# A minibinder against a bacterial nuclear transport factor 2 family protein

The starting design is a 63-residue minibinder that lays two helices against its target, a bacterial protein of the nuclear transport factor 2 family. All structures and binding outcomes here are computed, and none has been measured.

Target sequence: MSNQGAEQAAQAILETFNASDWDGFRALSTTDAVYNELGTQRVINGTDAIIDAMQGWKTAMPDVKGTVTNSFASGNIVTLEISWTGTQTGPMVTPDGTIPPSGKSQTTPAAWVLEFEEGKMKASRHYFDLVTFLTQIGAM

Starting design: SFEPYAQYLELKRQRRIILRWLRGLFGGNADSPYNRALLERVERSYERKRRKLKERYGDFFPQ

A model of the two together, with the target as the first chain:
């Protein structure tokens, strides 16, 4: 496998999400990756479960896309500053409730910190303000 | 007329929707300081909307 810089690997993972390329997302991650979504205060263990969560965001906003506004790398850790844009044309589902489609667009700034092990994402933390998102879609 | 009451009932429905969604999101972590603060922000938002309806329509009074 060619040595890919950690920063390039992090941007490639974001690109797989933007394109709904789940095979690509899985190929760039360890099987047992851990995703801490601090914006929603949930921790998700295992790459297949992470993909399910990412698909949930795509269900709510089929056009959701992250644009990198800045990036930093230190060894095997990368921070991406991201602008998330999308329109909620689909439902937002949790085990106890569903927010119906709002038809409203949102823009939410975020920081995604990705940690790599042997060229694959092993852990990540995703910071954003959930109230900023919920307010824009009219949920609060 | 019935319009103010219908708007109030829709507000209560929207509040119930977001609170149930959040309960599912929190899972077993509902008591964290962050999640409690989030619930307070949601309740404050709906209380402001309810108060505005009451101011607009007078003696309309929610339970």

On binder helix 1, Trp21 sits between the target's Met92–Ile99 stretch and its helical Leu130 and Leu134, hydrogen bonding with Met92 and Thr94. Binder Ile17 meets target Ile99 and Pro100, while binder Leu25 meets target Thr40 and Thr94. On helix 2, Val42 and Ser45 rest against target Met140.

Each mutant is compared with the template, meaning the best design so far. Replacements are always in the binder.

## Helix 1 and the target's hydrophobic surface

Problem: Do Ala6Glu and Phe26Tyr leave the target bound more firmly?

Solution: No, predicted binding is far weaker. Neither position had a steady contact, and Tyr26 only grazes target Val131. The binder shifts, costing Trp21 its hydrogen bond to the target's Met92 backbone. The new hydroxyl may suit that greasy surface poorly, but the contacts give no clear cause.

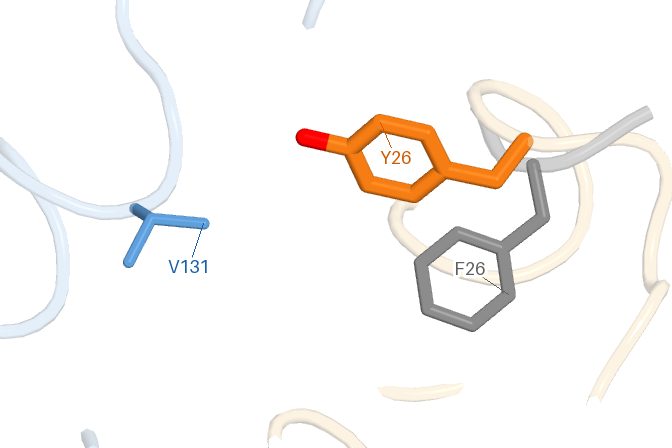
Phe26Tyr beside target Val131, with the old side chain gray, the new one orange and target residues blue. Dashes in these pictures mark polar contacts in a single prediction; only those that persist from model to model count as bonds in the text.

Problem: What do Trp21Met and Phe60Arg do to affinity?

Solution: They lower predicted affinity. Met21 keeps only target Thr94 and Leu130 of the old partners, and the binder moves. Position 60 has no steady contact either way, so losing the broad indole ring is the likelier cause.

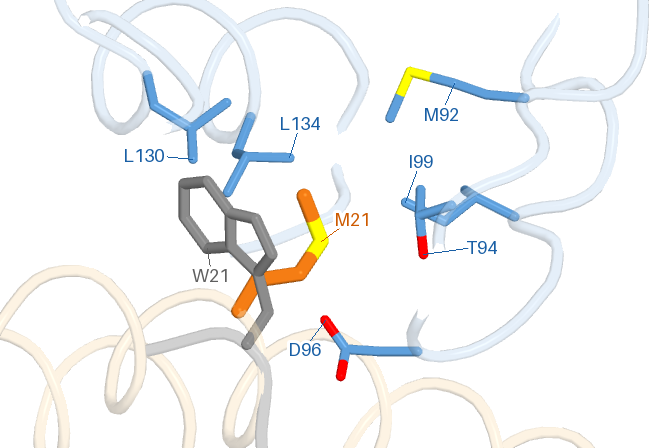
Trp21Met among target Met92, Thr94, Leu130 and Leu134.

Problem: Would Leu25Ser and Lys49Val give a firmer hold?

Solution: No, the modelled hold is far weaker, with no reliable placement of the binder. Leu25 lay against target Thr40 and Thr94, whereas Lys49 only brushed Met140. Small, polar serine probably cannot supply that packing, though valine could also unsettle helix 2.

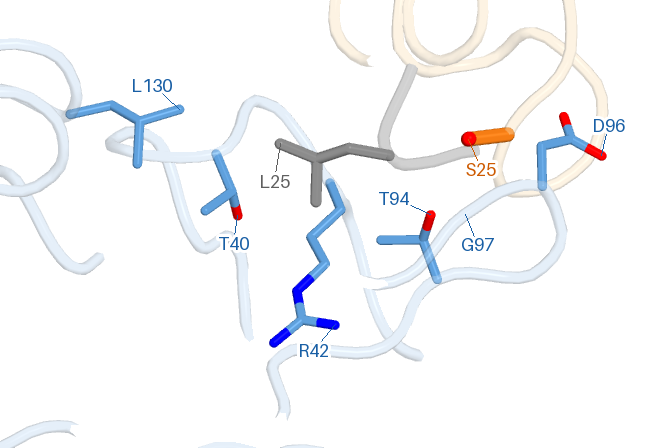
Leu25Ser near target Thr40, Thr94 and Leu130.

Problem: Is the target bound more firmly with Leu25Val and Arg56Lys?

Solution: Yes, predicted binding is firmer, and this mutant becomes the template. Val25 keeps target Thr40 and trades Thr94 for Gln41, while position 56 stays off the interface. The binder resettles: Arg13 hydrogen bonds to the target's Thr98 backbone, Gln14 reaches Pro100, and Trp21 gives up its bond to Met92. A shorter hydrophobic side chain may allow this seating.

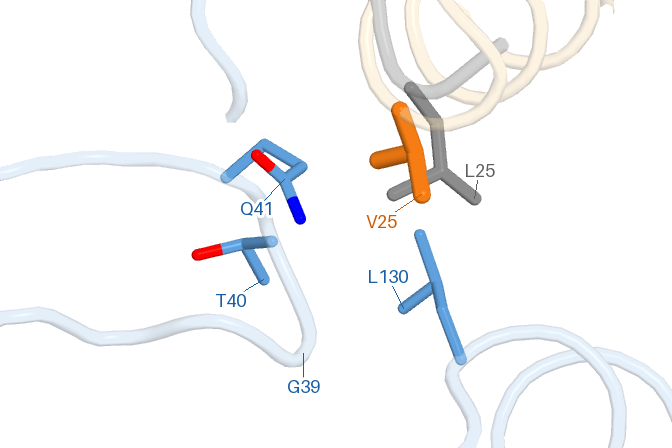
Leu25Val beside target Gly39, Thr40, Gln41 and Leu130.

Problem: How do Gln14Met and Val25Leu affect affinity?

Solution: Predicted affinity falls sharply. Met14 covers target Ile99 and Pro100, as glutamine did. Leu25 adds target Leu130, but binder Leu22 loses target Leu134. The longer leucine may prop the helix away, although Met14 could share the blame.

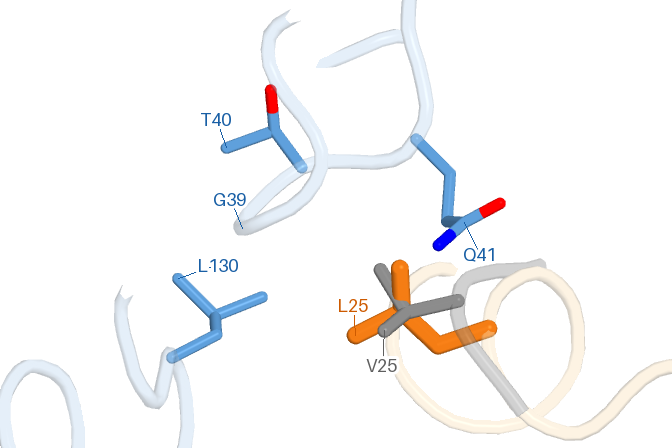
Val25Leu beside target Thr40, Gln41 and Leu130.

Problem: Would the binder hold on better with Val25Ala and Arg41Lys?

Solution: No, it is predicted to hold far less well. Ala25 leaves target Thr40 and only skims Gly39, Gln41 and Leu130. Lys41 keeps target Met140 but lacks arginine's hydrogen bond to Thr135. Alanine is plausibly too small, though either loss could matter.

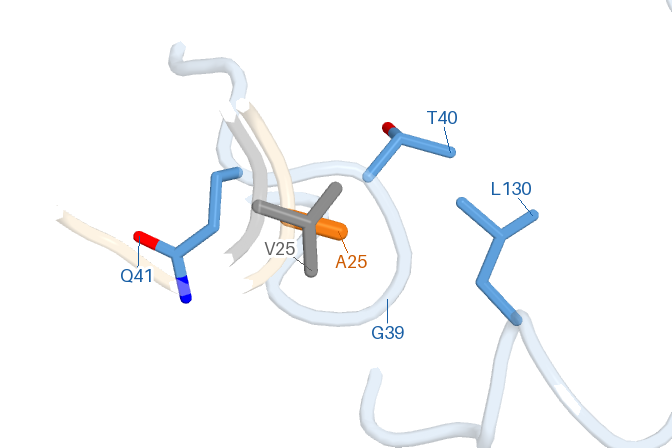
Val25Ala near target Gly39, Thr40, Gln41 and Leu130.

## Helix 2 and the center of helix 1

Problem: Do Arg41Gln and Ser45Ala tighten binding?

Solution: No, computed binding is about as firm, and the template stays. Both new residues still lie against target Met140, and the hydrogen bond to Thr135 disappears. That bond seems dispensable, which points toward Ala25 as the previous mutant's weakness.

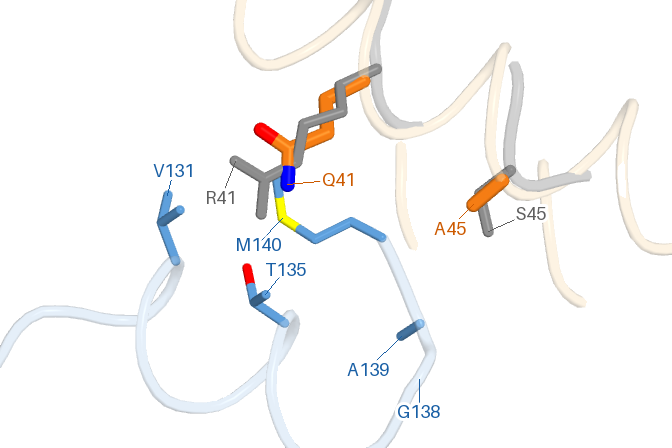
Arg41Gln and Ser45Ala near target Thr135 and Met140.

Problem: What happens to affinity with Gln14Val and Trp21Met?

Solution: Predicted affinity drops. Val14 keeps target Pro100 but loses Ile99. Met21 keeps target Leu130 and Leu134 but abandons Thr40, Met92, Thr94 and Pro95, and binder Arg13 loses its hydrogen bond. Methionine appears too slender to span the site.

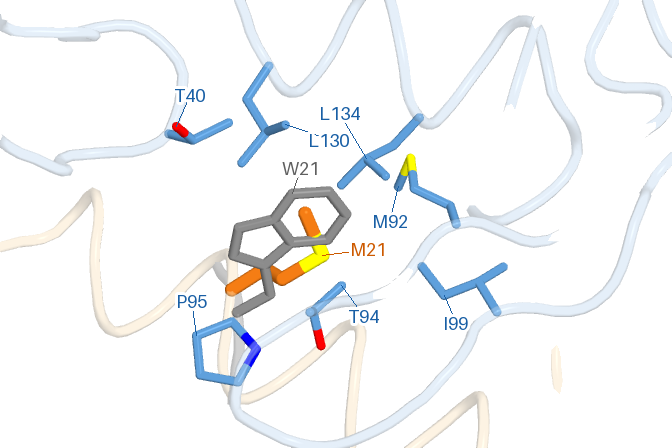
Trp21Met among target Thr40, Met92, Pro95 and Leu134.

Problem: Would Ile17Tyr and Val42Arg strengthen the hold?

Solution: No, the predicted hold is much weaker, and no dependable pose emerges. Ile17 fitted against target Thr94, Gly97 and Ile99, and Val42 against Met140. Either a bulky ring or a long charged chain could disrupt such close packing.

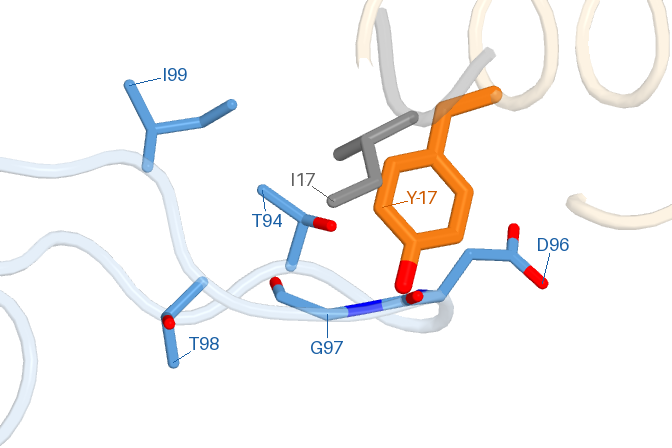
Ile17Tyr near target Thr94, Gly97 and Ile99.

Problem: Do Trp21Phe and Lys49Arg secure the target more firmly?

Solution: No, modelled binding is far weaker and the binder's position is uncertain. Trp21 bridged target Thr40, the Met92 stretch and the Leu130 helix, while Lys49 hydrogen bonded to the Gly138 backbone. Arginine can also donate such bonds, so the smaller ring is the stronger suspect.

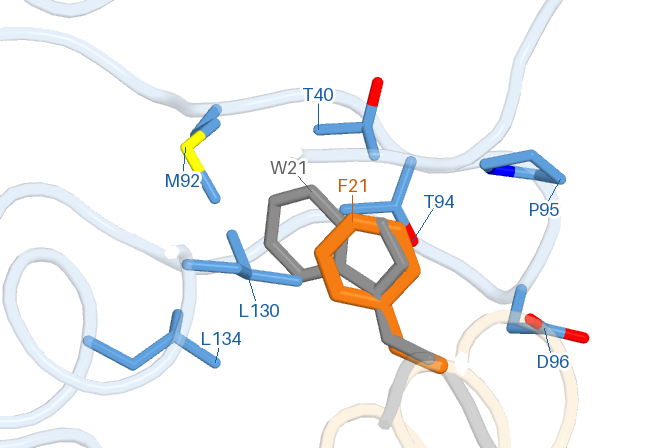
Trp21Phe among target Met92, Thr94, Leu130 and Leu134.

Problem: What do Ile17His and Arg41Met do to affinity?

Solution: They lower predicted affinity greatly. His17 trades packing on target Thr94, Gly97 and Ile99 for Pro100 and a hydrogen bond to the Thr98 backbone. Met41 drops target Thr135, keeps Met140 and adds Val131. The binder shifts and Arg13 loses its own bond to Thr98, suggesting that polar histidine substitutes poorly for isoleucine.

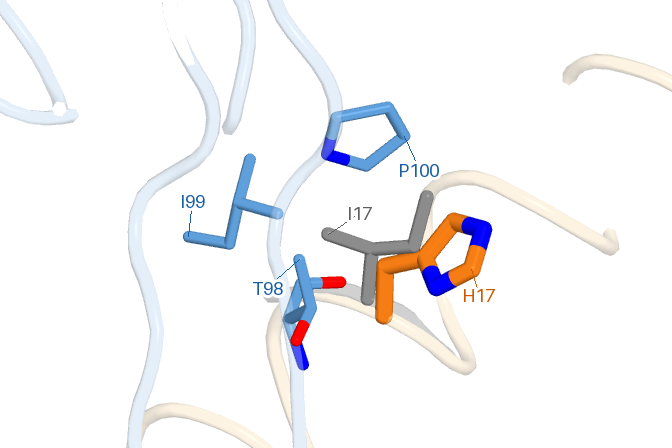
Ile17His beside target Thr98, Ile99 and Pro100.

Problem: Would a mutant carrying Trp21Met and Ser45Asn hold more firmly?

Solution: No, less firmly in the prediction. Asn45 keeps target Met140 and adds a hydrogen bond to the Gly138 backbone. Met21 gains target Asp96 and Ile99 but loses Thr40, Met92, Pro95 and Leu130, and binder Ile17 and Ile18 slip off Ile99. Weaker helix 1 packing probably outweighs the new bond.

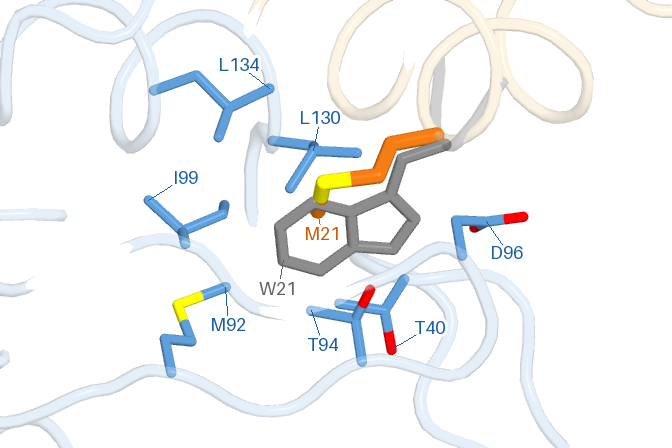
Trp21Met among target Thr94, Asp96, Ile99 and Leu134.

## Around Met140 and along the rim

Problem: Do Leu9Ala and Leu38Gln leave the target bound more firmly?

Solution: Yes, predicted binding improves, and this mutant becomes the template. Position 9 has no steady target contact before or after. Gln38 keeps leucine's contact with target Val131 and loses Met140. The contacts do not explain the gain, and neither replacement can be credited alone.

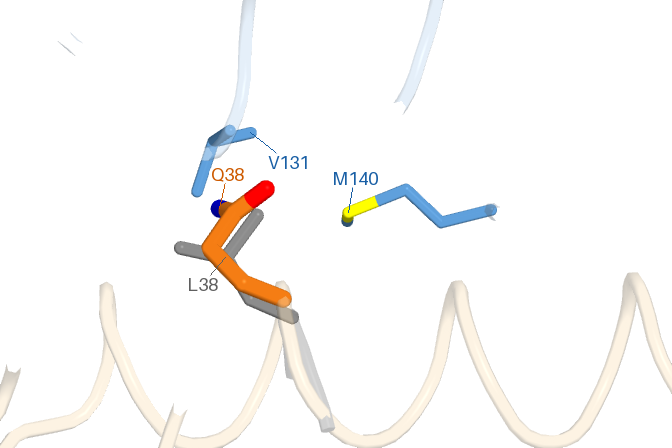
Leu38Gln beside target Val131 and Met140.

Problem: How does affinity respond to Arg41Ile and Val42Trp?

Solution: Predicted affinity falls steeply, and the binder finds no convincing pose. Both original residues lay against target Met140, with Arg41 also bonding to Thr135. Since glutamine was tolerated at 41, crowding by Trp42 seems likelier, though branched Ile41 may contribute.

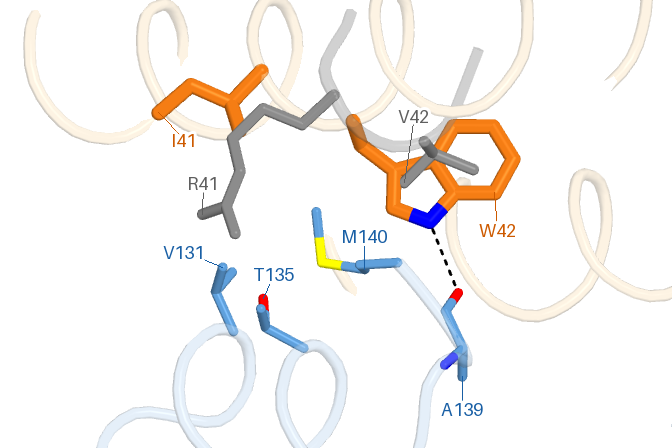
Val42Trp and Arg41Ile near target Val131, Thr135 and Met140.

Problem: Would Glu10Trp and Leu22Arg improve the hold?

Solution: No, computed binding is much weaker, without a trustworthy pose. Glu10 only grazed target Pro100, but Leu22 nestled against Leu130, Leu134 and Met140. Burying a charge among those hydrophobic side chains is probably the main cost.

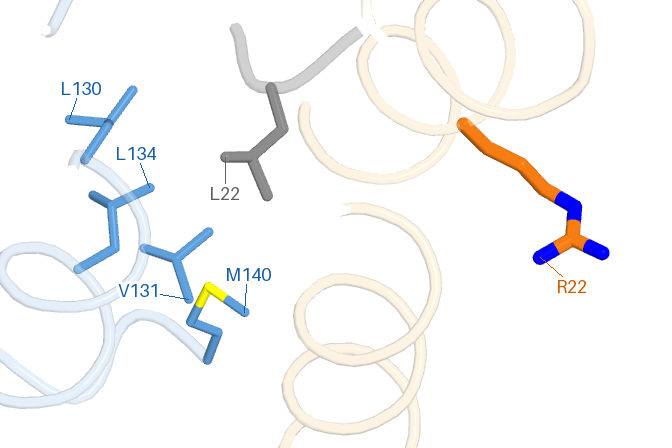
Leu22Arg near target Leu130, Leu134 and Met140.

Problem: Is binding firmer with Gln7Asp and Ser45Asn?

Solution: No, it is predicted to be about as firm, so neither is kept. Position 7 stays clear of the target. Asn45 retains target Met140 and adds hydrogen bonds to the Gly138 and Ala139 backbone, while binder Ile17 loses target Ile99. The new bonds may merely replace bonds to water.

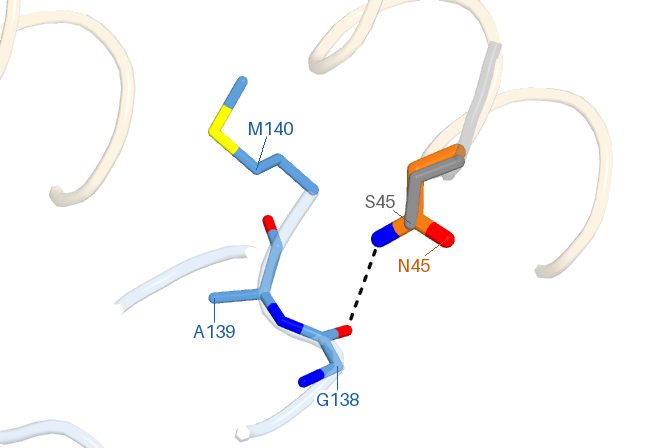
Ser45Asn beside target Gly138, Ala139 and Met140.

Problem: What do Gly24Arg and Glu40Arg do to affinity?

Solution: Predicted affinity holds steady, and the template stands. Where glycine made no steady contact, Arg24 meets target Pro95 and forms a salt bridge with Asp96, but binder Trp21 loses Pro95. Binder position 40 stays off the interface. The salt bridge may be too exposed to add much.

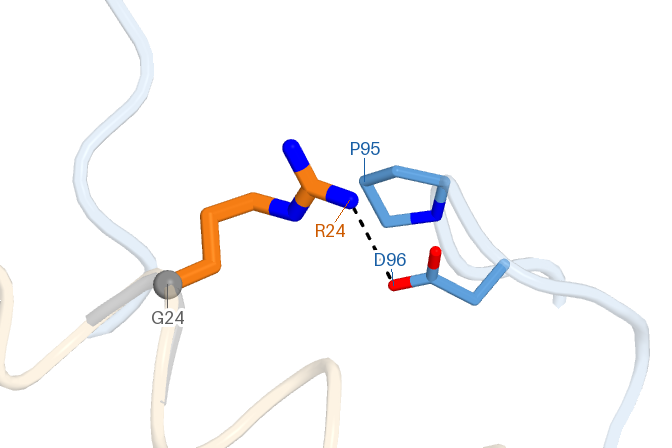
Gly24Arg beside target Pro95 and Asp96.

Problem: Would Tyr34Arg and Ser45Asn make the hold firmer?

Solution: No, the modelled hold is about the same, and neither is carried forward. Position 34 has no steady contact in template or mutant. Asn45 again keeps target Met140 and bonds to the Gly138 backbone without evident benefit, suggesting that Met21 caused the earlier loss when paired with it.

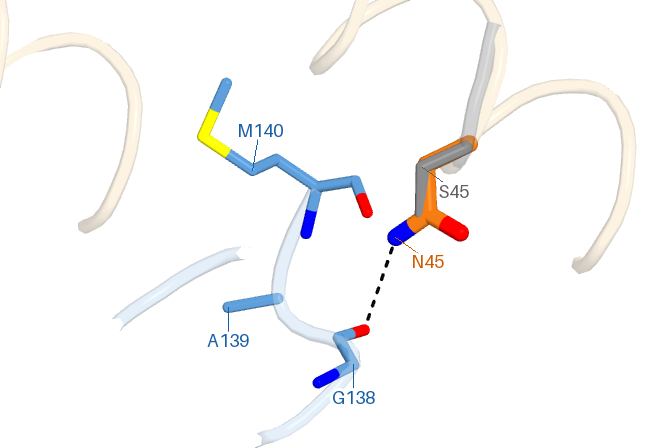
Ser45Asn near target Gly138, Ala139 and Met140.

## The whole interface

The best design carries Leu9Ala, Leu25Val, Leu38Gln and Arg56Lys. It is predicted to bind better than the start, with a confidently modelled interface.

Final design: SFEPYAQYAELKRQRRIILRWLRGVFGGNADSPYNRAQLERVERSYERKRRKLKEKYGDFFPQ

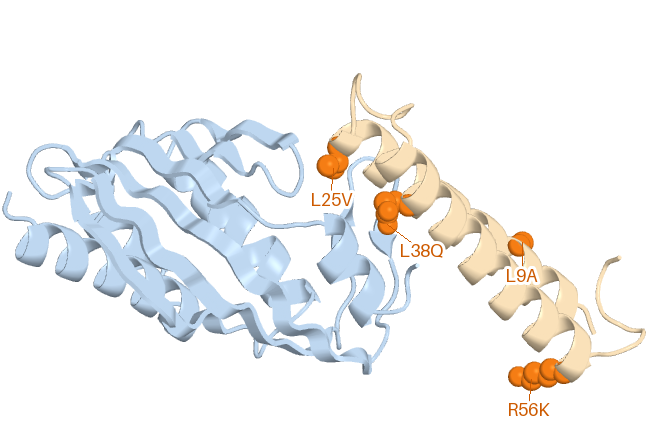
The final complex, with the target pale blue, the binder pale orange and side chains that differ from the start as orange spheres.

Because replacements came in pairs, preferences at single positions are inferences. The predictions favor a closely fitted hydrophobic face on helix 1, centered on Trp21, which spans target Thr40, the Met92–Ile99 stretch, Leu130 and Leu134. Every mutant with methionine or phenylalanine there fares worse. Around it, they favor aliphatic side chains: Ile17 against target Thr94, Gly97 and Ile99, Leu22 against Leu130, Leu134 and Met140, and Val25 against Thr40 and Gln41. Position 25 seems sensitive to size, with valine preferred over leucine, alanine and serine.

On helix 2, the predictions favor compact Val42 against target Met140 and accommodate polar Gln38 beside Val131. Position 41 tolerates glutamine, and position 45 alanine or asparagine. Binder Arg13 and Lys49 hydrogen bond to the target backbone at Thr98 and Gly138, but additional polar contacts at the rim bring no clear predicted gain. What the predictions disfavor is shrinking the tryptophan, putting polar rings at 17, placing a charge at 22, or crowding 42 with a large side chain.